The chemical problem at this site is one of matching a mixed surface. The target, an ABC transporter domain-containing protein from Pseudomonadota, sets aromatic rings, prolines and methionine beside charged side chains. A binder must cover the oily parts without crowding them or stranding a charge away from water.

Target sequence: MLEVRNVSRRFGGLQAVRDVSFSVRRGMILGIIGPNGAGKTTLFNLLNGFLRPDTGQVRVNGVDMAGRKPHVLCAAGMGRTFQVMRPFMRLTVLQNVQVGAYVKARNEAHARELAHQAVARVGLGDCADQVACTLTTRQLRLMELARALAGQPELLLLDETLAGLGHGEVDDVLAVIRALSQEGVTIVIIEHTMQAMVRLVDQFVVLDHGEVLVVGDPASITRDSRVVQAYLGKKWSAKDA

The starting binder is a 79-residue helical minibinder: GKEIQDALDKERAKLAEADFIEKSEKLKEILEEFVKASKDEPNYEEYKKLLDEVENAKTEEERFQRGVEALVLILSMNQ

Computed backbone of the complex, before any changes:
């Protein structure tokens, strides 16, 4: 589904991502984790097409997408979440979600149908006519997810989707993400909260200093001494002991 | 047979073109409303530039492609 082959990106003297390789099978949930400054945001932007790699390939269904424009990525079935912008906060849930449908919709009626389906998939059917500025943080995260789903992506890129949520609210969002994977959507997710991610993902890619430190399932990663040391970093030096 | 299939293919192409034009115009309208509502946003001039590029497209296919690009870039600027 997704293959990242020897991808590197430099900004002046900073090697933000160096020689990164990994793959994601169709229907998997892959978590990208690592300490601050490990290159997670840069890598995510190389995957979503916002940044062009200096070298290497990002292949979706066997086709290299590196440096391709957003409409090509959308046509290849790539979707991602975006925060709701201030001008859209005055629109309803359904209207916001419908914006995401136009890349796929045949016409206006089809766009509305796709939007209704996406709103239902995230459990916001009762809120479809509610104005976005009146939503809770949980409802906003679910609406952002629904907007990405309205374009019917095969590959879904999630960045900080759990941000600002309490423990019970996290479980609601995780259940939706898990259901999407079970329906065959391939998912790549960045989150800060490893605890929630351990319960969600099939595999982790651990970044450190712009490189892949280790790839593995949640059980092996949580026990890996290299991962523990990378997360402890400078902040967990001998003075904290 | 073959002659009927060719006629169906031709009709399917005409319907697809009309649908494509409709969604391209709807996407442009969404971008127009967004840019209008974004007058006080820090990136307003960049949003206007992207909308101008959509409006200056020479074909409907180019207009849709630029419209999708504009939407993605605008949304990315707030991330």
């Amino acid at each position: 589904m997704l293959e990242v082959r020897n991808v590197s990106r430099r900004f002046g003297g900073l090697q933000a991502v160096r020689d990164v390789s990994f793959s994601v099978r169709r229907g998997m949930i892959l978590g990208i984790i690592g300490p601050n400054g490990a290159g997670k945001t840069t890598l995510f932007n190389l995957l979503n097409g916002f940044l062009r790699p200096d070298t290497g390939q990002v292949r979706v269904n066997g086709v290299d997408m590196a440096g391709r424009k957003p409409h090509v990525l959308c046509a290849a079935g790539m979707g991602r979440t975006f925060q709701v912008m201030r001008p859209f906060m005055r629109l309803t849930v359904l209207q916001n979600v419908q914006v995401g449908a136009y890349v796929k919709a045949r016409n206006e009626a089809h766009a509305r149908e796709l939007a209704h389906q996406a709103v239902a998939r995230v459990g916001l059917g009762d809120c479809a006519d509610q104005v976005a500025c009146t939503l809770t943080t949980r409802q906003l995260r679910l609406m952002e997810l629904a907007r990405a789903l309205a374009g019917q992506p095969e590959l879904l890129l999630l960045d900080e989707t759990l941000a600002g949520l309490g423990h019970g609210e996290v479980d609601d969002v995780l259940a939706v993400i898990r259901a999407l994977s079970q329906e065959g959507v391939t998912i790549v997710i960045i989150e800060h909260t490893m605890q929630a991610m351990v319960r969600l993902v099939d595999q982790f890619v651990v970044l450190d200093h712009g490189e892949v430190l280790v790839v593995g399932d949640p059980a092996s990663i949580t026990r890996d001494s290299r991962v523990v040391q990378a997360y402890l970093g400078k902040k967990w030096s001998a003075k904290d002991a | 047979g073959k002659e009927i299939q060719d006629a169906l293919d031709k009709e399917r192409a005409k319907l697809a073109e009309a649908d494509f034009i409709e969604k391209s115009e709807k996407l442009k309208e969404i971008l127009e409303e967004f840019v209008k509502a974004s007058k006080d946003e820090p990136n307003y001039e960049e949003y206007k530039k992207l909308l101008d590029e959509v409006e200056n497209a020479k074909t409907e296919e180019e207009r849709f492609q630029r419209g999708v690009e504009a939407l993605v870039l605008i949304l990315s600027m707030n991330q």

Every structure and outcome here comes from computation, not from an assay. Mutations are always in the binder, and each variant is compared with the baseline, the best design so far.

At the outset, binder helix 1 lies against target M85, P87, F88, V99, Y102 and E108. Helix 3 meets target F50, P70, H71, F82, M85, V99 and V103.

What is the impact of S76F on binding strength?

Prediction: Binding strength decreases. Serine 76, in helix 3, rests against target F50. The variant has no reliable modelled pose, so its contacts are unknown, but a phenyl ring may be too large here.

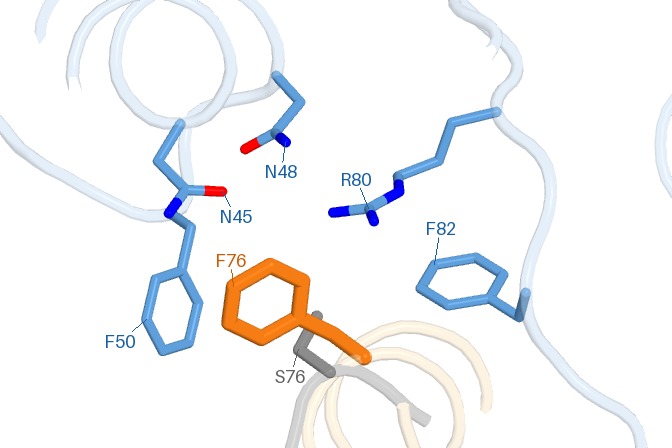
S76F laid onto the earlier pose near target F50 and F82, with the old side chain gray, the new one orange and target residues blue. In every panel, a dashed line is a polar contact in that particular model; only those that persist from model to model count as bonds in the text.

Might D19N+N78F be expected to bind more poorly?

Prediction: Yes, poorer binding is expected. D19 in helix 1 grazes target R106 and N107, while N78 in the tail lies against target M85. The variant loses a charge and gains bulk, but it cannot be placed with confidence, and either mutation could be responsible.

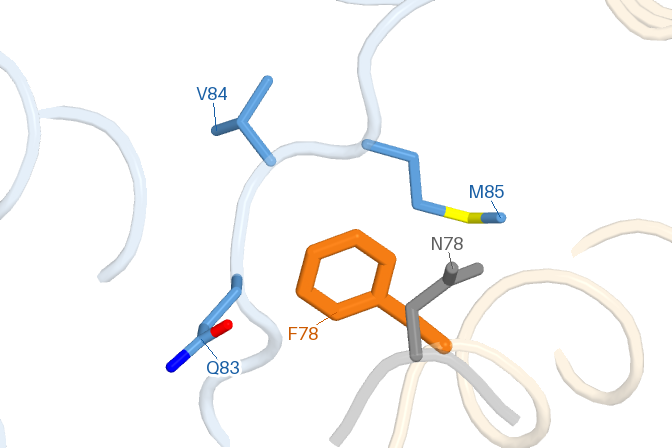
N78F near target Q83, V84 and M85.

What does D19E+E69Q do to affinity?

Prediction: It leaves affinity about unchanged. E19 keeps its charge and only brushes target R106. In helix 3, Q69 trades packing against target P70 for packing and a hydrogen bond with target H71. Binder Q79 also gains a hydrogen bond to the target Q83 backbone. Such bonds may merely replace bonds to water.

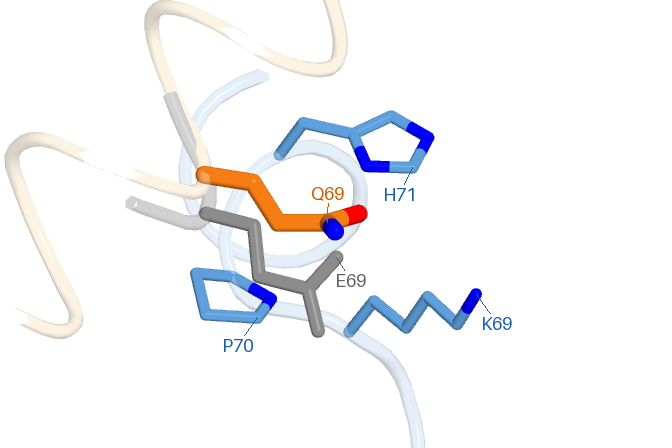
E69Q beside target K69, P70 and H71.

Would E41I+V72A+L75Q+S76D tighten or loosen the grip on the target?

Prediction: Loosen it greatly. Binder loop residue E41 loses the charge that pairs with target R86, and V72, against target P70, shrinks. Polar groups replace L75, against target F82 and M85, and S76, beside target F50, now becoming charged at the latter position. No dependable pose emerges, and the cost cannot be divided among the four.

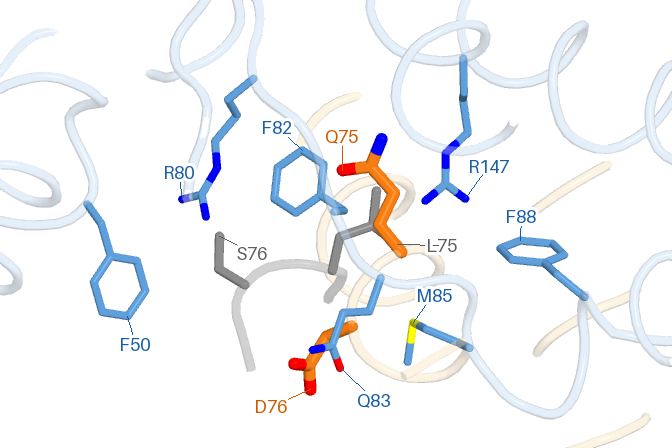
L75Q and S76D laid onto the earlier pose near target F50, F82 and M85.

Would swapping the baseline for I30L+Q79E improve our hit?

Prediction: No, a setback. I30 in helix 1 sits against target V99 and Y102, and terminal Q79 against target F82. Altered branching or a charge beside the ring could each hurt, but the variant's placement is too uncertain to tell.

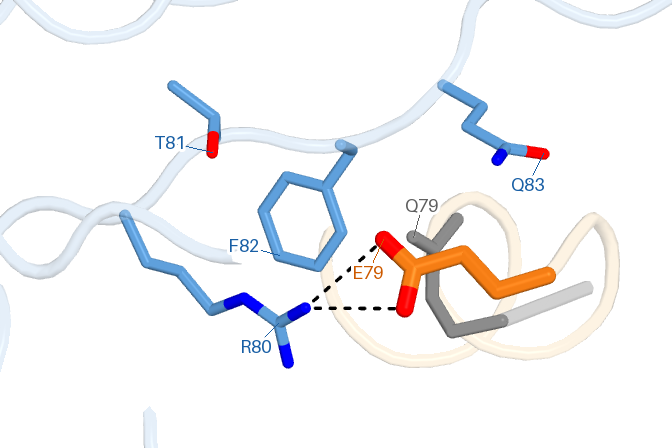
Q79E near target R80, F82 and Q83.

Does D19S+K23M leave binding better or worse than the baseline?

Prediction: Much better. K23 in helix 1 only skims target Y102 and A105, whereas M23 nestles against both, plus target R106, N107 and E108. S19 stays peripheral. A flexible, uncharged side chain plausibly suits this patch, although neither mutation is tested alone. The gain comes despite binder E22 nearing the like-charged target E108. Both mutations enter the baseline.

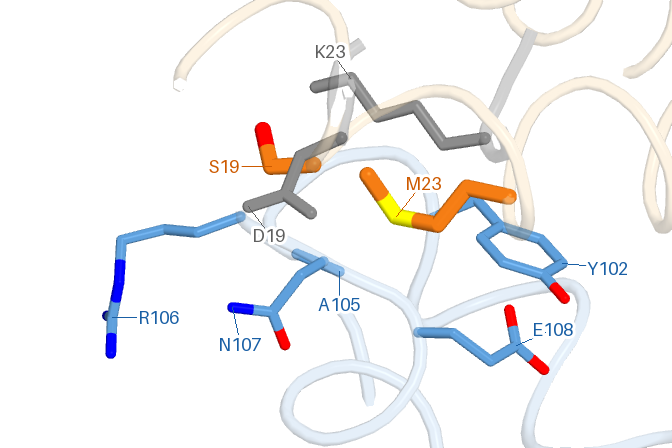
K23M and D19S near target Y102 and A105 to E108, with the old binder laid onto the new pose.

How does S19D+M23G+L73K+S76T affect binding strength?

Prediction: Binding strength decreases sharply. Glycine removes the side chain spanning target Y102 and its neighboring loop, and position 19 regains its charge. In helix 3, L73 near target P70 and H71 becomes charged, and S76, against target P70, becomes branched. Losing M23 is a likely contributor, but no trustworthy pose is available to check.

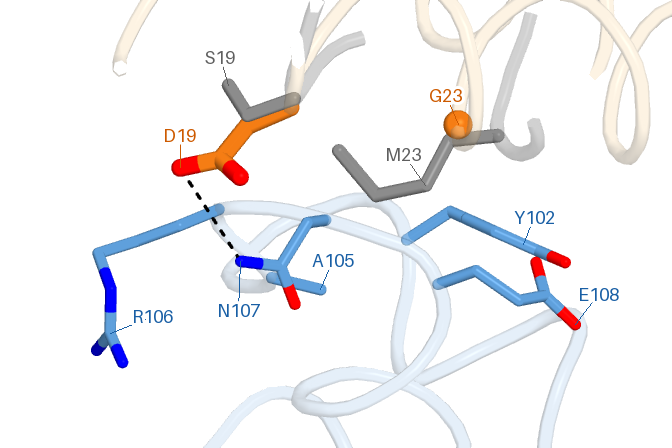
M23G and S19D near target Y102, R106, N107 and E108.

Should we expect E69L+N78D to bind more poorly?

Prediction: Yes, far more poorly. L69 lies against target H71 just as E69 does, while D78 largely lets go of target M85. A carboxylate may be unwelcome beside methionine, though these modest contact changes do not explain so large a drop.

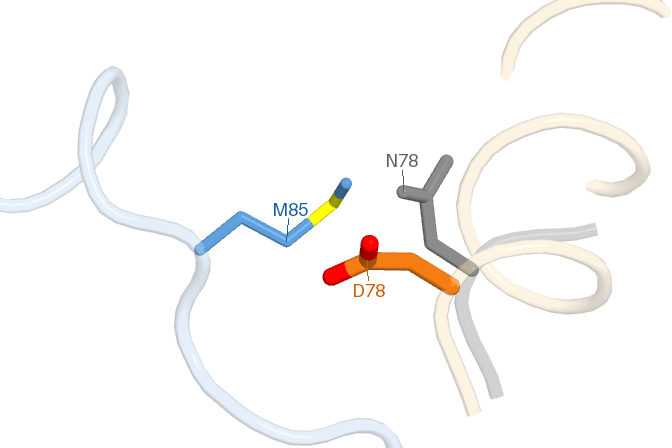
N78D beside target M85.

What does S38M do to affinity for the target?

Prediction: It raises affinity. Serine 38, late in helix 1, hardly reaches target P87, but methionine settles against it. Covering the proline's nonpolar ring is the likely benefit, and this time a single mutation accounts for the gain. M38 joins the baseline.

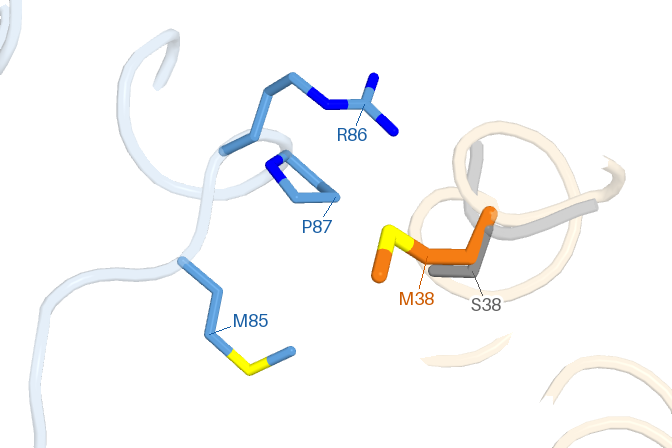
S38M near target M85, R86 and P87.

Would A37E+F64Y tighten or loosen the grip?

Prediction: Loosen it considerably. E37 in helix 1 keeps alanine's backbone hydrogen bond to target R86 and its contact with target P87, and adds a salt bridge to target R90. Y64 in helix 3 keeps phenylalanine's packing against target Y102 and adds a hydrogen bond to that residue's backbone. These added contacts do not account for the loss.

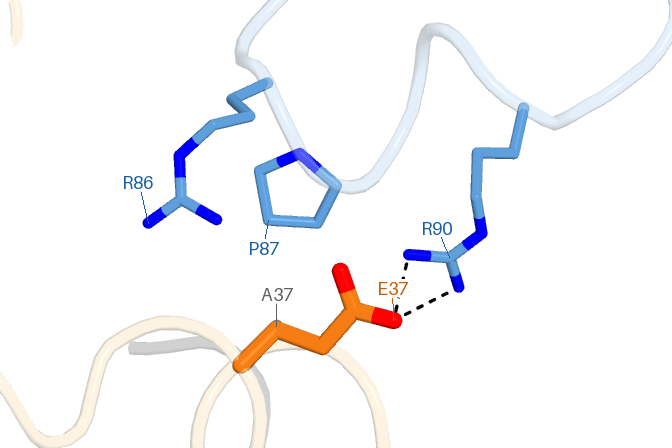
A37E near target R86, P87 and R90.

Would replacing the baseline with F64Y alone improve our hit?

Prediction: No, a setback, though smaller than with A37E included. Y64 again packs against target Y102 and bonds to its backbone. Perhaps that bond fails to repay the cost of taking the hydroxyl out of water. The comparison suggests that A37E carries its own penalty, despite its salt bridge.

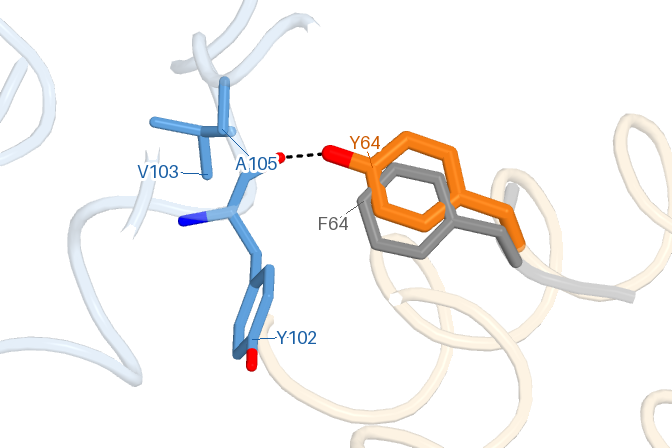
F64Y near target Y102, V103 and A105.

Is binding better or worse than the baseline with K26R+F34K+L73I+S76N?

Prediction: Much worse, with no credible pose. In the baseline, K26 forms a salt bridge with target E108, F34 covers target M85, P87 and F88, and L73 and S76 meet target P70 and F50, respectively. Putting lysine into F34's oily surroundings is the most suspect change, but it is not isolated.

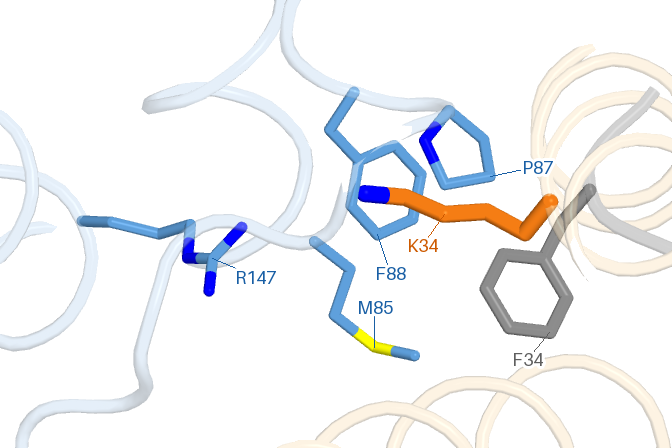
F34K laid onto the earlier pose near target M85, P87, F88 and R147.

What impact does L27M+E33D+F64H+S76G have on binding strength?

Prediction: Binding strength increases. In helix 1, M27 packs against target Y102, which leucine only grazes, while position 33 makes no lasting target contact as either residue. H64 eases away from target Y102, and binder I30 and L71 now reach that ring. G76 loosens contact with target F50, which binder L73 takes up. Smaller residues may let their neighbors settle, but no mutation can be credited individually. All four are carried forward.

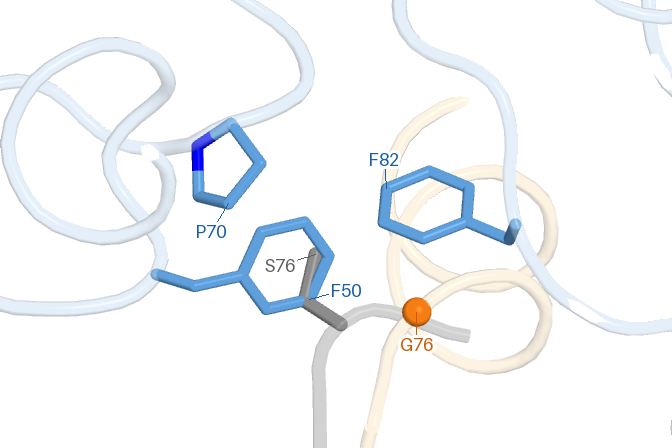
S76G near target F50, P70 and F82.

Might L75V be expected to bind more poorly?

Prediction: No, binding should be similar. L75 in helix 3 touches target F82, F88, V99 and R147, and the shorter valine keeps only F82 and R147. The lost contacts apparently matter little while the position remains nonpolar. The baseline retains leucine.

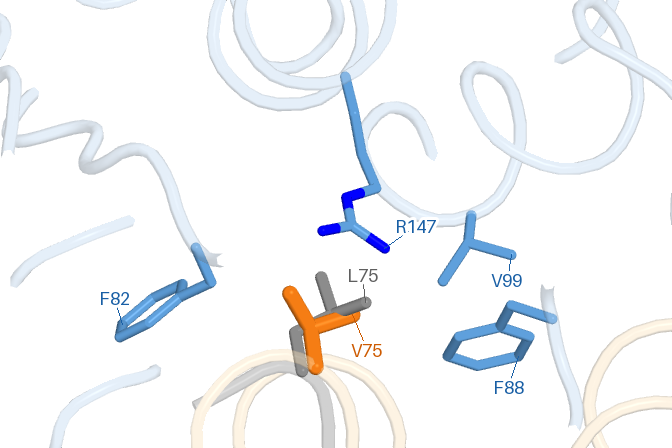
L75V among target F82, F88, V99 and R147.

What does F20W+M23L+Y47H+H64Y do to affinity?

Prediction: It lowers affinity markedly. W20 in helix 1 loses faint contacts with target R106 and N107, as H47 in helix 2 does with target M85. L23 no longer reaches target A105 or E108. Y64 bonds to the target Y102 backbone, while binder L71 loses its contact with that residue. Tyrosine's earlier showing makes it a suspect, though the other mutations may contribute.

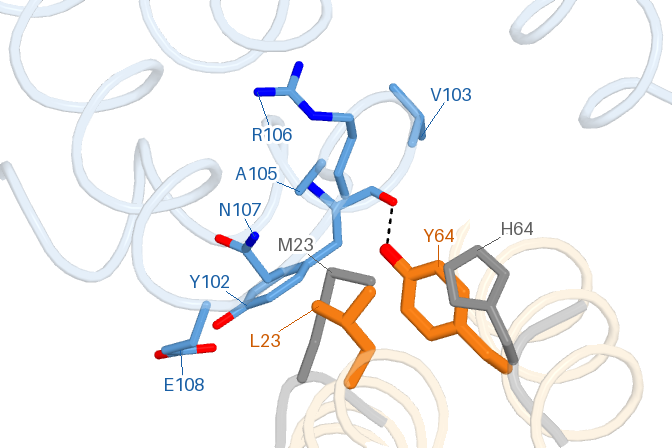
M23L and H64Y near target Y102, V103 and A105 to E108.

The best design carries D19S+K23M+L27M+E33D+S38M+F64H+S76G. It has a confidently modelled interface and is predicted to bind far better than the start.

Final sequence: GKEIQDALDKERAKLAEASFIEMSEKMKEILEDFVKAMKDEPNYEEYKKLLDEVENAKTEEERHQRGVEALVLILGMNQ

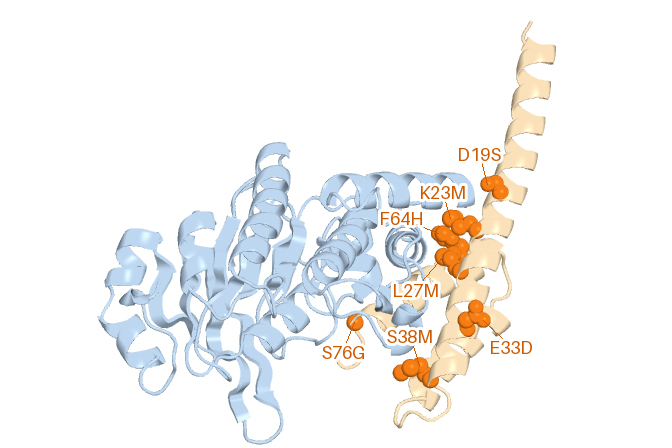
The whole final complex, with the target pale blue, the binder pale orange and side chains that differ from the start as orange spheres.

For this target, the predictions favor broad nonpolar coverage. Binder M23, M27, I30 and L71 gather around target Y102, with M23 extending along the adjacent loop. Binder F34 covers target M85, P87 and F88, helped at P87 by M38, the one individually isolated gain. Binder V72 and L73 cover target P70, and either leucine or valine at binder position 75 serves against target F82. Polar support comes from binder E41 pairing with target R86 and binder Q79 bonding to the target Q83 backbone.

The predictions also favor keeping binder positions 37 and 76 small, and avoiding phenylalanine at 76, tyrosine at 64 and probably glutamate at 37. New charges at 34, 73, 76, 78 or 79 are suspect, though seen only in combinations. An extra hydrogen bond or salt bridge is not by itself a sign of better predicted binding.